Researcher: The target is a cyclic nucleotide-binding domain-containing protein from Pseudomonadota.

Target sequence: MNSVLKLCQGLPEQRFAPAEVLLAEGGTDGKLYVLIEGEVEISKENIALHSQDDSGAIFGEISVLLNLPRTATVTATRPCRAYRIDDGAAFLRDHPDFAIHLSTLLARRLHSITGYLVDLKRQFADHADHFGLVDEVLDNLLYQQPWPLPDDTERYPQ

Starting binder: NNRRRRYRRLFRKLRKLYDYYRRRIEEARRRGDDDEVERLKEEFKSRFAAKILNYFHSQGMISALV

This is the structural model for those sequences.
């Protein structure tokens, strides 16, 4: 049994028929869902991005954590059962075991993304990147908050 | 493993995209077409980033809701 589902015992369950929307792009309802069974499709601007059927998958976490509107739509593609958390922010404050689980999940995603980007950077390093374009793209993806260091030649001996 | 195979496909697509734009940029440079060089660089960066982000989205790594 998925350990996150154990953390959701006692929460209301909601059923979704195929084509029903769990979370709509632009929404601000503050809810979280935890998938018990079924399958959803994630889409943005009507373009399908990803399908998810893992029991214990969490939806809505980023907009709740960052207090932003939903950036994508989550739609059932098969009959779904999900735990519903009506006030995600309050739930995360009141359930540190769930919050730690979510934090670990997000850290794993970041670690995976970073690992892929570093590996791509290494794979392209052996090419004479005459234009510096690959490094520029990968550095932007790795470091979206540029380091505001001044130019300091003491760091780079000649 | 399925993840390793998908990553190898991504890398091949990125290599092909890079090689294509490298050749076109060098051709434009040889004929002195600086405007075309800059256009091609911006187009490459946009398409290269998009392929990587689409891969992350397809793997559920960026989450649907950011």
């Amino acid at each position: 049994m998925n350990s996150v589902l154990k953390l959701c015992q006692g929460l209301p369950e909601q059923r979704f028929a195929p084509a029903e929307v769990l979370l709509a792009e632009g929404g601000t309802d503050g809810k979280l869902y935890v998938l018990i069974e079924g399958e959803v499709e994630i889409s943005k601007e009507n373009i399908a991005l990803h399908s998810q059927d893992d029991s214990g998958a969490i939806f809505g976490e980023i907009s709740v954590l960052l207090n932003l509107p939903r950036t994508a739509t989550v739609t059932a593609t098969r009959p779904c059962r999900a735990y519903r958390i009506d006030d995600g922010a309050a739930f995360l404050r009141d359930h540190p075991d769930f919050a730690i689980h979510l934090s670990t999940l997000l850290a794993r995603r970041l670690h995976s993304i970073t690992g892929y980007l570093v590996d791509l950077k290494r794979q392209f390093a052996d090419h004479a990147d005459h234009f510096g374009l690959v490094d520029e793209v990968l550095d932007n993806l790795l470091y979206q908050q540029p380091w505001p260091l001044p130019d300091d030649t003491e760091r780079y001996p000649q | 493993n399925n993840r390793r195979r998908r990553y190898r496909r991504l890398f091949r697509k990125l290599r092909k995209l890079y090689d294509y734009y490298r050749r076109r940029i060098e051709e434009a440079r040889r004929r002195g077409d600086d405007d075309e060089v800059e256009r091609l660089k911006e187009e490459f960066k946009s398409r290269f980033a998009a392929k990587i982000l689409n891969y992350f989205h397809s793997q559920g790594m960026i989450s649907a809701l950011v």

Modeller: All structures and binding effects here are predicted, and none is measured.

Researcher: The first round changes binder Arg29 to Glu and Leu65 to Asn. Does the variant still hold onto the target as well as before?

Modeller: Yes, about as well in the prediction, so the starting design remains our reference. In the first helix, Glu29 only grazes target Phe131, though binder Arg22 now reaches that ring. In the tail, Asn65 gives up leucine's contacts with target Phe59, Ala72 and Val74 and its backbone hydrogen bond to Thr71. That anchorage appears dispensable.

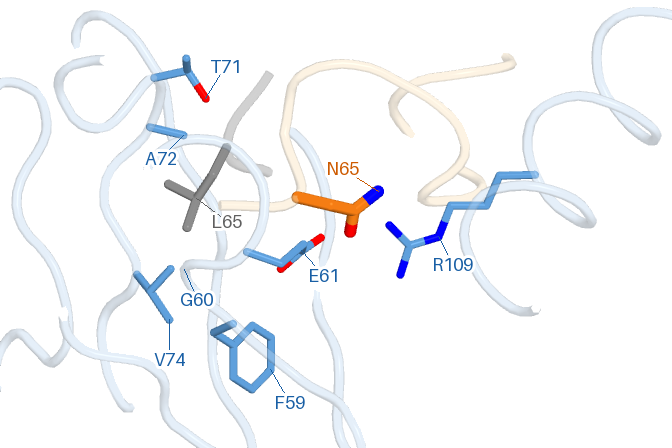
Leu65 to Asn near target Phe59, Thr71, Ala72 and Val74, with the old side chain gray, the new one orange and the target's residues blue. Throughout, dashed lines are the polar contacts of just the one model drawn; some don't hold up in repeat predictions, and the text doesn't count them.

Researcher: Rate Met61 to Leu with Ser63 to Tyr: helps, hurts, or neutral?

Modeller: Helps, by prediction, and this becomes the reference. Both sit in the tail. Leu61 keeps methionine's contacts with target Ile113 and Tyr116 and adds Arg109 and Ser112. Tyr63 trades serine's hydrogen bond to target Glu61 for one to Arg109, and lies against Arg109 and Ile42. Binder Tyr55 also gains a hydrogen bond to target Tyr116. Fuller packing probably helps, though neither mutation can be credited alone.

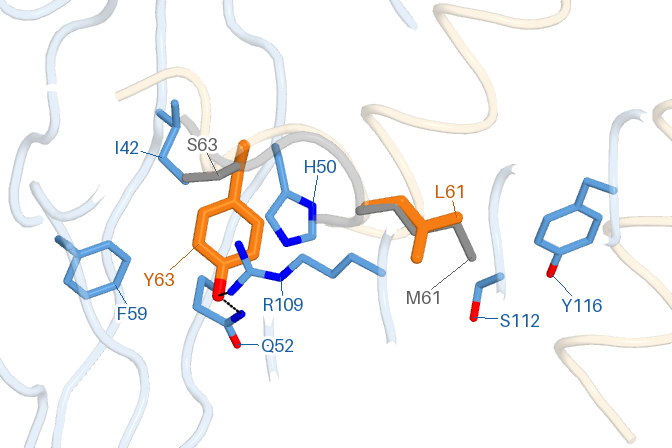
Met61 to Leu and Ser63 to Tyr near target Ile42, Arg109, Ser112 and Tyr116.

Researcher: Is binding enhanced by Arg15 to Met with Leu61 to Glu?

Modeller: No, predicted binding is greatly diminished. In the first helix, Met15 still meets target Phe124 and His127 but loses arginine's hydrogen bond to the latter. Glu61 retains only target Ile113, and binder Tyr55 loses its hydrogen bond. Putting a carboxylate on a largely nonpolar patch is a plausible cause.

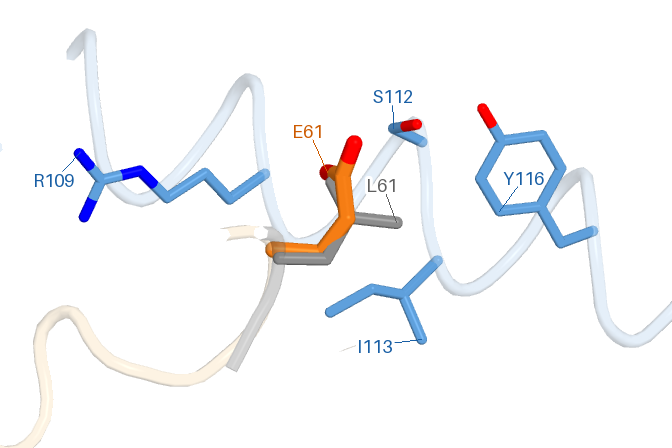
Leu61 to Glu near target Arg109, Ser112, Ile113 and Tyr116.

Researcher: With Gly60 to Tyr and Leu65 to His, does the binder hold on as well?

Modeller: No, it is expected to hold less well. Both tail positions contact the target only lightly, before and after. The losses are nearby: binder Tyr55 leaves target Tyr116, and binder Leu61 leaves target Ser112. A bulky ring replacing flexible glycine may disturb the start of the tail.

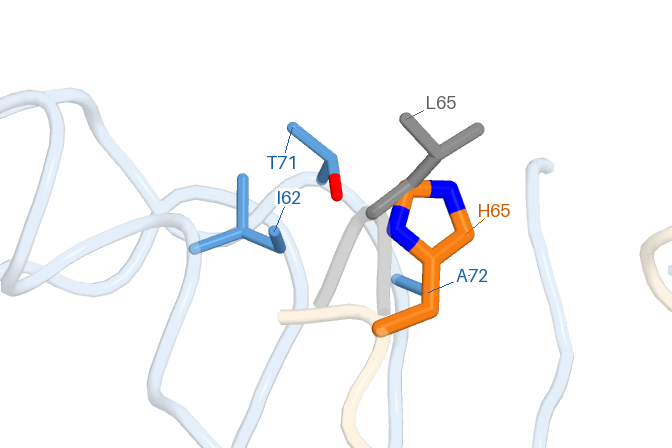
Leu65 to His near target Ile62, Thr71 and Ala72.

Researcher: How do you rate Phe11 to Leu with Leu65 to Asn?

Modeller: The pair is predicted to help and is carried forward as the reference. Leu11, in the first helix, keeps target Gln123 but loses Phe124. Asn65 reaches target Trp147, where leucine only brushed Ile62. Binder Arg15 switches its hydrogen bond from target His127 to Gln123, and binder Tyr18 bonds to the backbone of target His127. The smaller residue may let the helix settle differently, but the two mutations' effects cannot be separated.

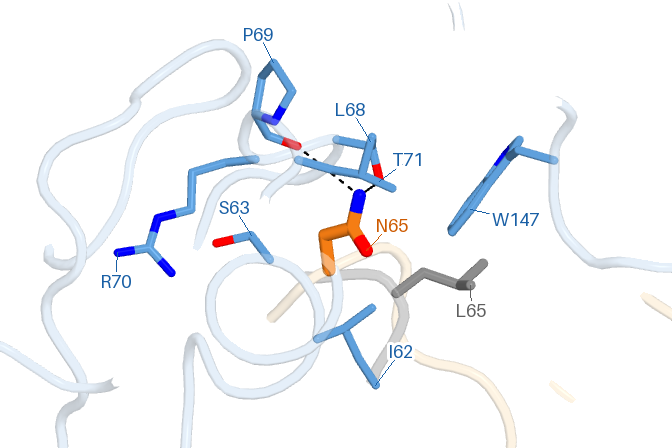
Leu65 to Asn near target Ile62, Thr71 and Trp147.

Researcher: Do Tyr7 to Arg and Tyr63 to Ser enhance binding?

Modeller: No, computed binding is diminished. Tyr7, early in the first helix, lies against target Tyr116, Asp119 and Leu120 and hydrogen bonds to Asp119. Arginine keeps only Tyr116. Ser63 loses the tail's contacts with target Ile42, His50 and Arg109. Losing either ring could explain the decline.

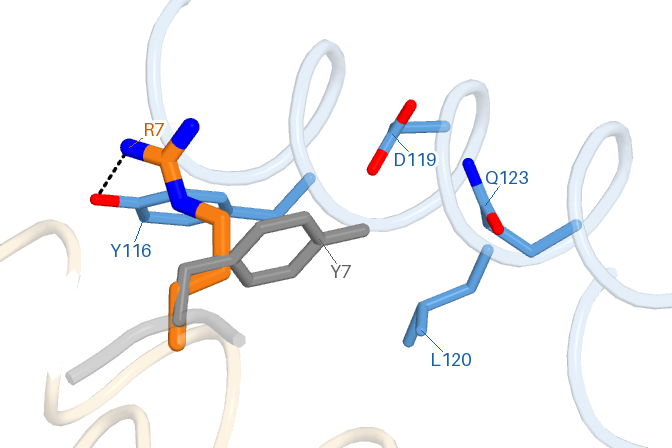
Tyr7 to Arg near target Tyr116, Asp119 and Leu120.

Researcher: Does the hold survive Gly60 to Asp with Ala64 to Leu?

Modeller: It weakens in the prediction. Asp60 gains contact with target His50, a hydrogen bond to Gln52 and a salt bridge to Arg109. However, Leu64 loses alanine's contact with target Lys44, and binder Tyr18 leaves target His127. The new polar bonds may not repay the cost of shedding water and constraining the tail.

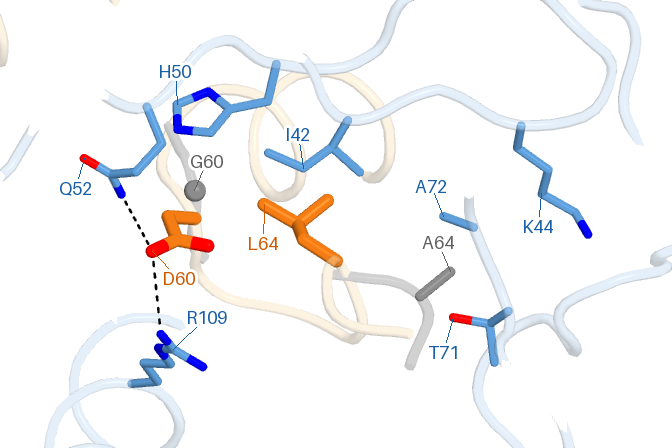
Gly60 to Asp and Ala64 to Leu near target Lys44, His50, Gln52 and Arg109.

Researcher: Arg15 to Phe with Ala64 to Gly: helps, hurts, or neutral?

Modeller: Neutral, as modelled, so the reference stands. Phe15 gives up the hydrogen bond to target Gln123 but rests against Gln123, Phe124 and His127, perhaps an even exchange. Gly64 has no lasting target contact, suggesting that alanine's contact with target Lys44 matters little.

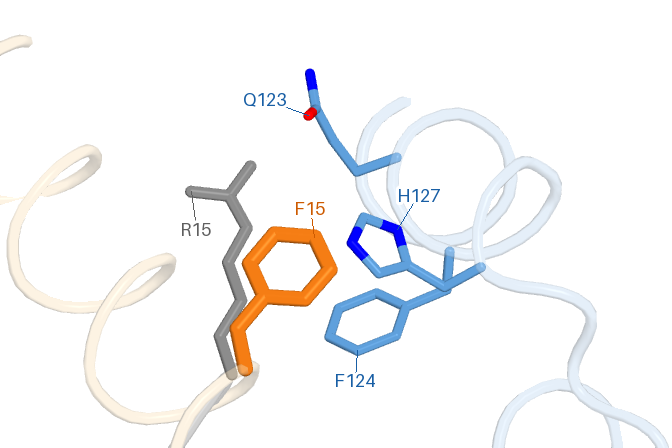
Arg15 to Phe near target Gln123, Phe124 and His127.

Researcher: Is binding enhanced by Arg22 to Glu and His57 to Ala?

Modeller: No, it is predicted to be essentially unaltered. In the first helix, Glu22 exchanges a glancing contact with target Phe131 for a hydrogen bond to His130. In the second, Ala57 still meets target Leu49, so the histidine ring seems unnecessary.

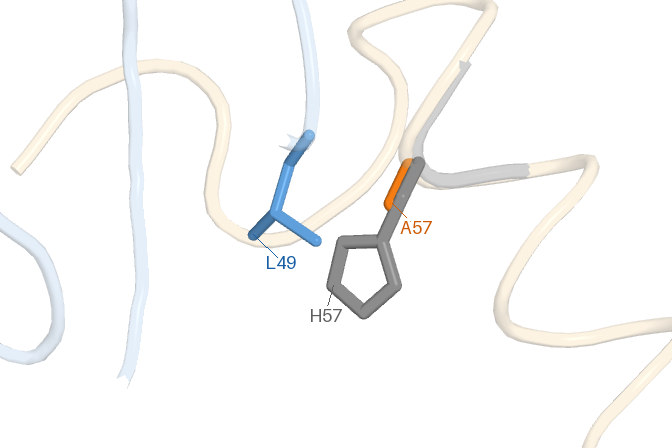
His57 to Ala beside target Leu49.

Researcher: Does a variant with Arg15 to Phe and Glu26 to Phe hold on as well?

Modeller: Yes, about as well in the model. Phe15 again replaces a hydrogen bond with packing along target Gln123, Phe124 and His127. Farther along the helix, Phe26 loses glutamate's contact with target Phe131 and finds no stable partner. An aromatic neighbour does not guarantee stacking.

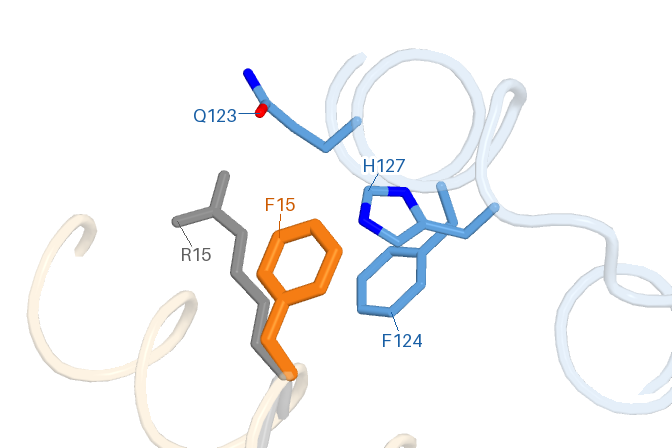
Arg15 to Phe alongside target Gln123, Phe124 and His127.

Researcher: What is your rating for Arg15 to His with Val66 to Met?

Modeller: Neutral, by prediction. His15 contacts target Phe124 and His127 without arginine's bond to Gln123, further suggesting that this bond is optional. At the tail's tip, Met66 reaches target Thr71, whereas valine only skimmed Ile62.

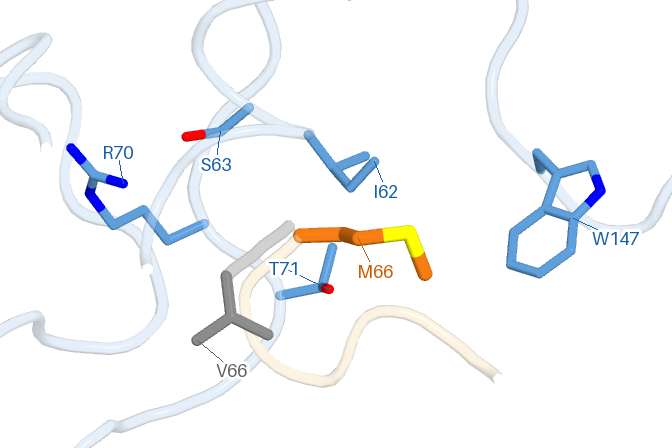
Val66 to Met near target Ile62 and Thr71, with the old binder laid onto the new pose.

Researcher: Do Leu14 to Met and Tyr18 to His improve binding?

Modeller: No, expected binding is about the same. Both face target Phe124 from the first helix and keep that contact. Flexible Met14 adds target Leu120, while the smaller His18 loses target Val134 and His127, including the backbone hydrogen bond. The effects may cancel, or both may be small.

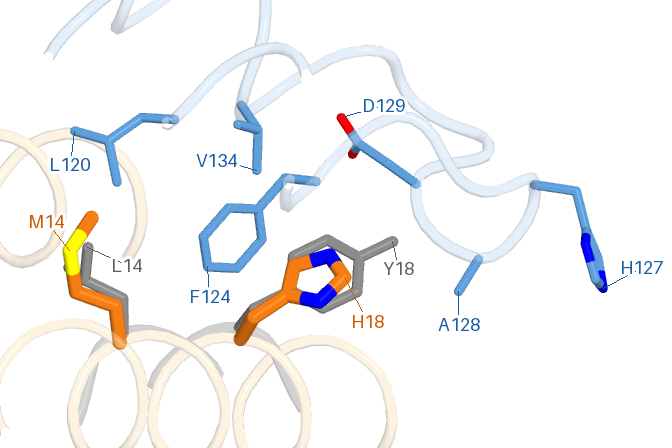
Leu14 to Met and Tyr18 to His near target Leu120, Phe124, His127 and Val134.

Researcher: With Tyr7 to Asn and Phe56 to His, does it still hold on?

Modeller: Far less well in the prediction, which gives no reliable placement of the binder, so new contacts cannot be read. In the reference, Phe56 of the second helix sits against target Ile113, Tyr116 and Leu117, and Tyr7 also meets Tyr116. Smaller, more polar replacements probably undermine this shared hydrophobic patch.

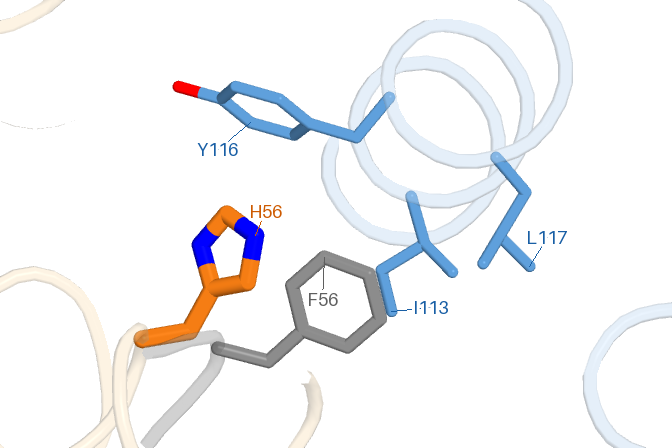
Phe56 to His near target Ile113, Tyr116 and Leu117, with the variant laid onto the earlier design's pose.

Researcher: Rate Lys45 to Tyr with Phe56 to His.

Modeller: Predicted to hurt badly. In the second helix, Tyr45 gains a hydrogen bond to target Asn140 but loses lysine's salt bridge to Glu136 and contact with Leu133. His56 keeps target Ile113 and Tyr116 but loses Leu117. Both variants with His56 fare poorly, which suggests this site needs a nonpolar ring, although neither isolates it.

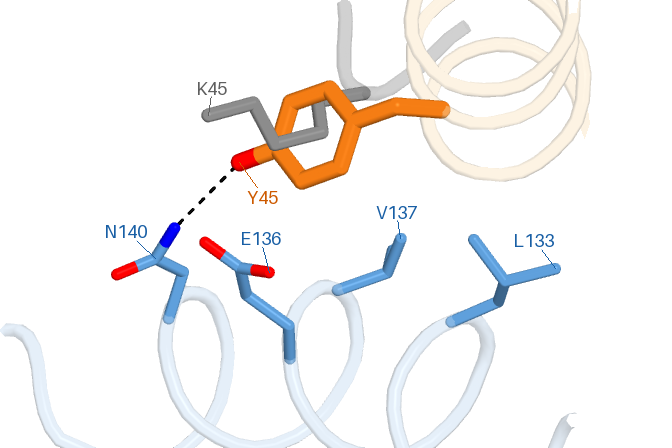
Lys45 to Tyr near target Leu133, Glu136, Val137 and Asn140.

Researcher: Is binding enhanced by Tyr7 to Met with Ser58 to Ala?

Modeller: No, modelled binding is diminished. Met7 preserves contact with target Tyr116, Asp119 and Leu120 but cannot supply tyrosine's hydrogen bond to Asp119. Ala58, late in the second helix, keeps the backbone bond to target His50. The missing tyrosine ring and hydroxyl are a likely cause, though Ala58 may contribute.

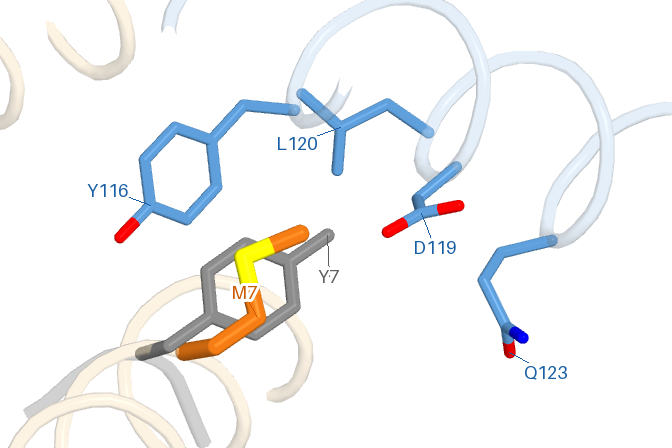
Tyr7 to Met near target Tyr116, Asp119 and Leu120.

Researcher: Does the binder hold as well with Tyr7 to Arg and Gly60 to Gln?

Modeller: No, its predicted hold is much weaker. Arg7 forms a salt bridge with target Asp119 but loses Leu120. Gln60 gains hydrogen bonds with target Gln52 and Arg109, yet binder Tyr18 and Tyr55 lose theirs. Added polar contacts again seem a poor substitute for tyrosine's fit and glycine's flexibility.

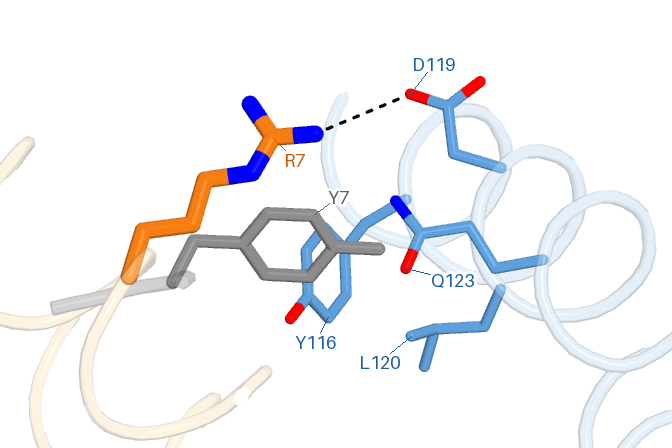
Tyr7 to Arg beside target Tyr116, Asp119 and Leu120.

Researcher: Gln59 to Ile with Ile62 to Leu: helps, hurts, or neutral?

Modeller: Neutral in the prediction. Ile59, ending the second helix, settles against target Tyr116, and Leu62 in the tail meets target Ile113. The original residues only brush these partners, but firmer nonpolar contact here brings no clear gain.

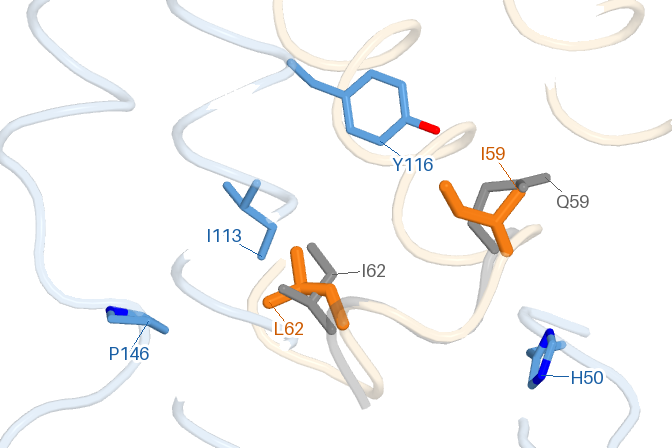
Gln59 to Ile and Ile62 to Leu near target His50, Ile113 and Tyr116.

Researcher: Do Ile52 to Tyr and Ser58 to Ala enhance binding?

Modeller: No, predicted binding falls sharply. In the second helix, Tyr52 keeps isoleucine's contacts with target Leu120 and Leu141 and adds Leu117. However, binder Tyr7 loses target Leu120, binder Lys45 loses target Leu133, and Ala58 loses its backbone bond to target His50. A large ring with a polar tip may crowd this leucine-lined site and shift the helices.

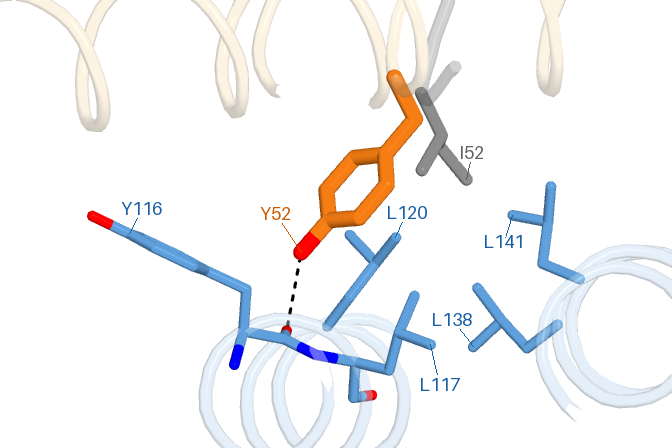
Ile52 to Tyr among target Leu117, Leu120, Leu138 and Leu141.

Researcher: Which design is best overall?

Modeller: The reference from the fifth round, carrying Phe11 to Leu, Met61 to Leu, Ser63 to Tyr and Leu65 to Asn. It is predicted to bind far better than the start, with a confidently modelled interface.

Final binder: NNRRRRYRRLLRKLRKLYDYYRRRIEEARRRGDDDEVERLKEEFKSRFAAKILNYFHSQGLIYANV

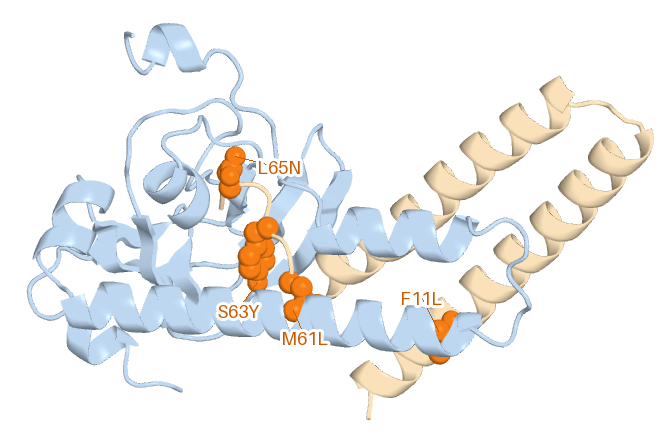
The final complex, with the target pale blue, the binder pale orange and side chains that differ from the start as orange spheres.

Researcher: What does this target want from a binder?

Modeller: The predictions favor close nonpolar packing along its helices, though paired mutations make each position's role an inference. On the binder, keep aromatic Phe56 against target Ile113, Tyr116 and Leu117, and aliphatic Ile52 between target Leu120 and Leu141. Binder Phe44 and Phe48, never varied, extend that surface across target Phe124, Leu133, Val134 and Val137. Binder Tyr7 supplies both a ring and a hydrogen bond to target Asp119, while binder Lys45 pairs with target Glu136.

In the tail, they favor flexible Gly60, hydrophobic Leu61 and aromatic Tyr63, the last two meeting target Arg109. Binder Leu11 and Asn65 are favored as a pair, and positions 15, 22, 26, 29, 57 and 66 tolerate some variation. Avoid replacing Tyr7 or Gly60, adding bulk at 52, making 56 more polar or putting a negative charge at 61. New hydrogen bonds and salt bridges do not appear to compensate for disturbed packing.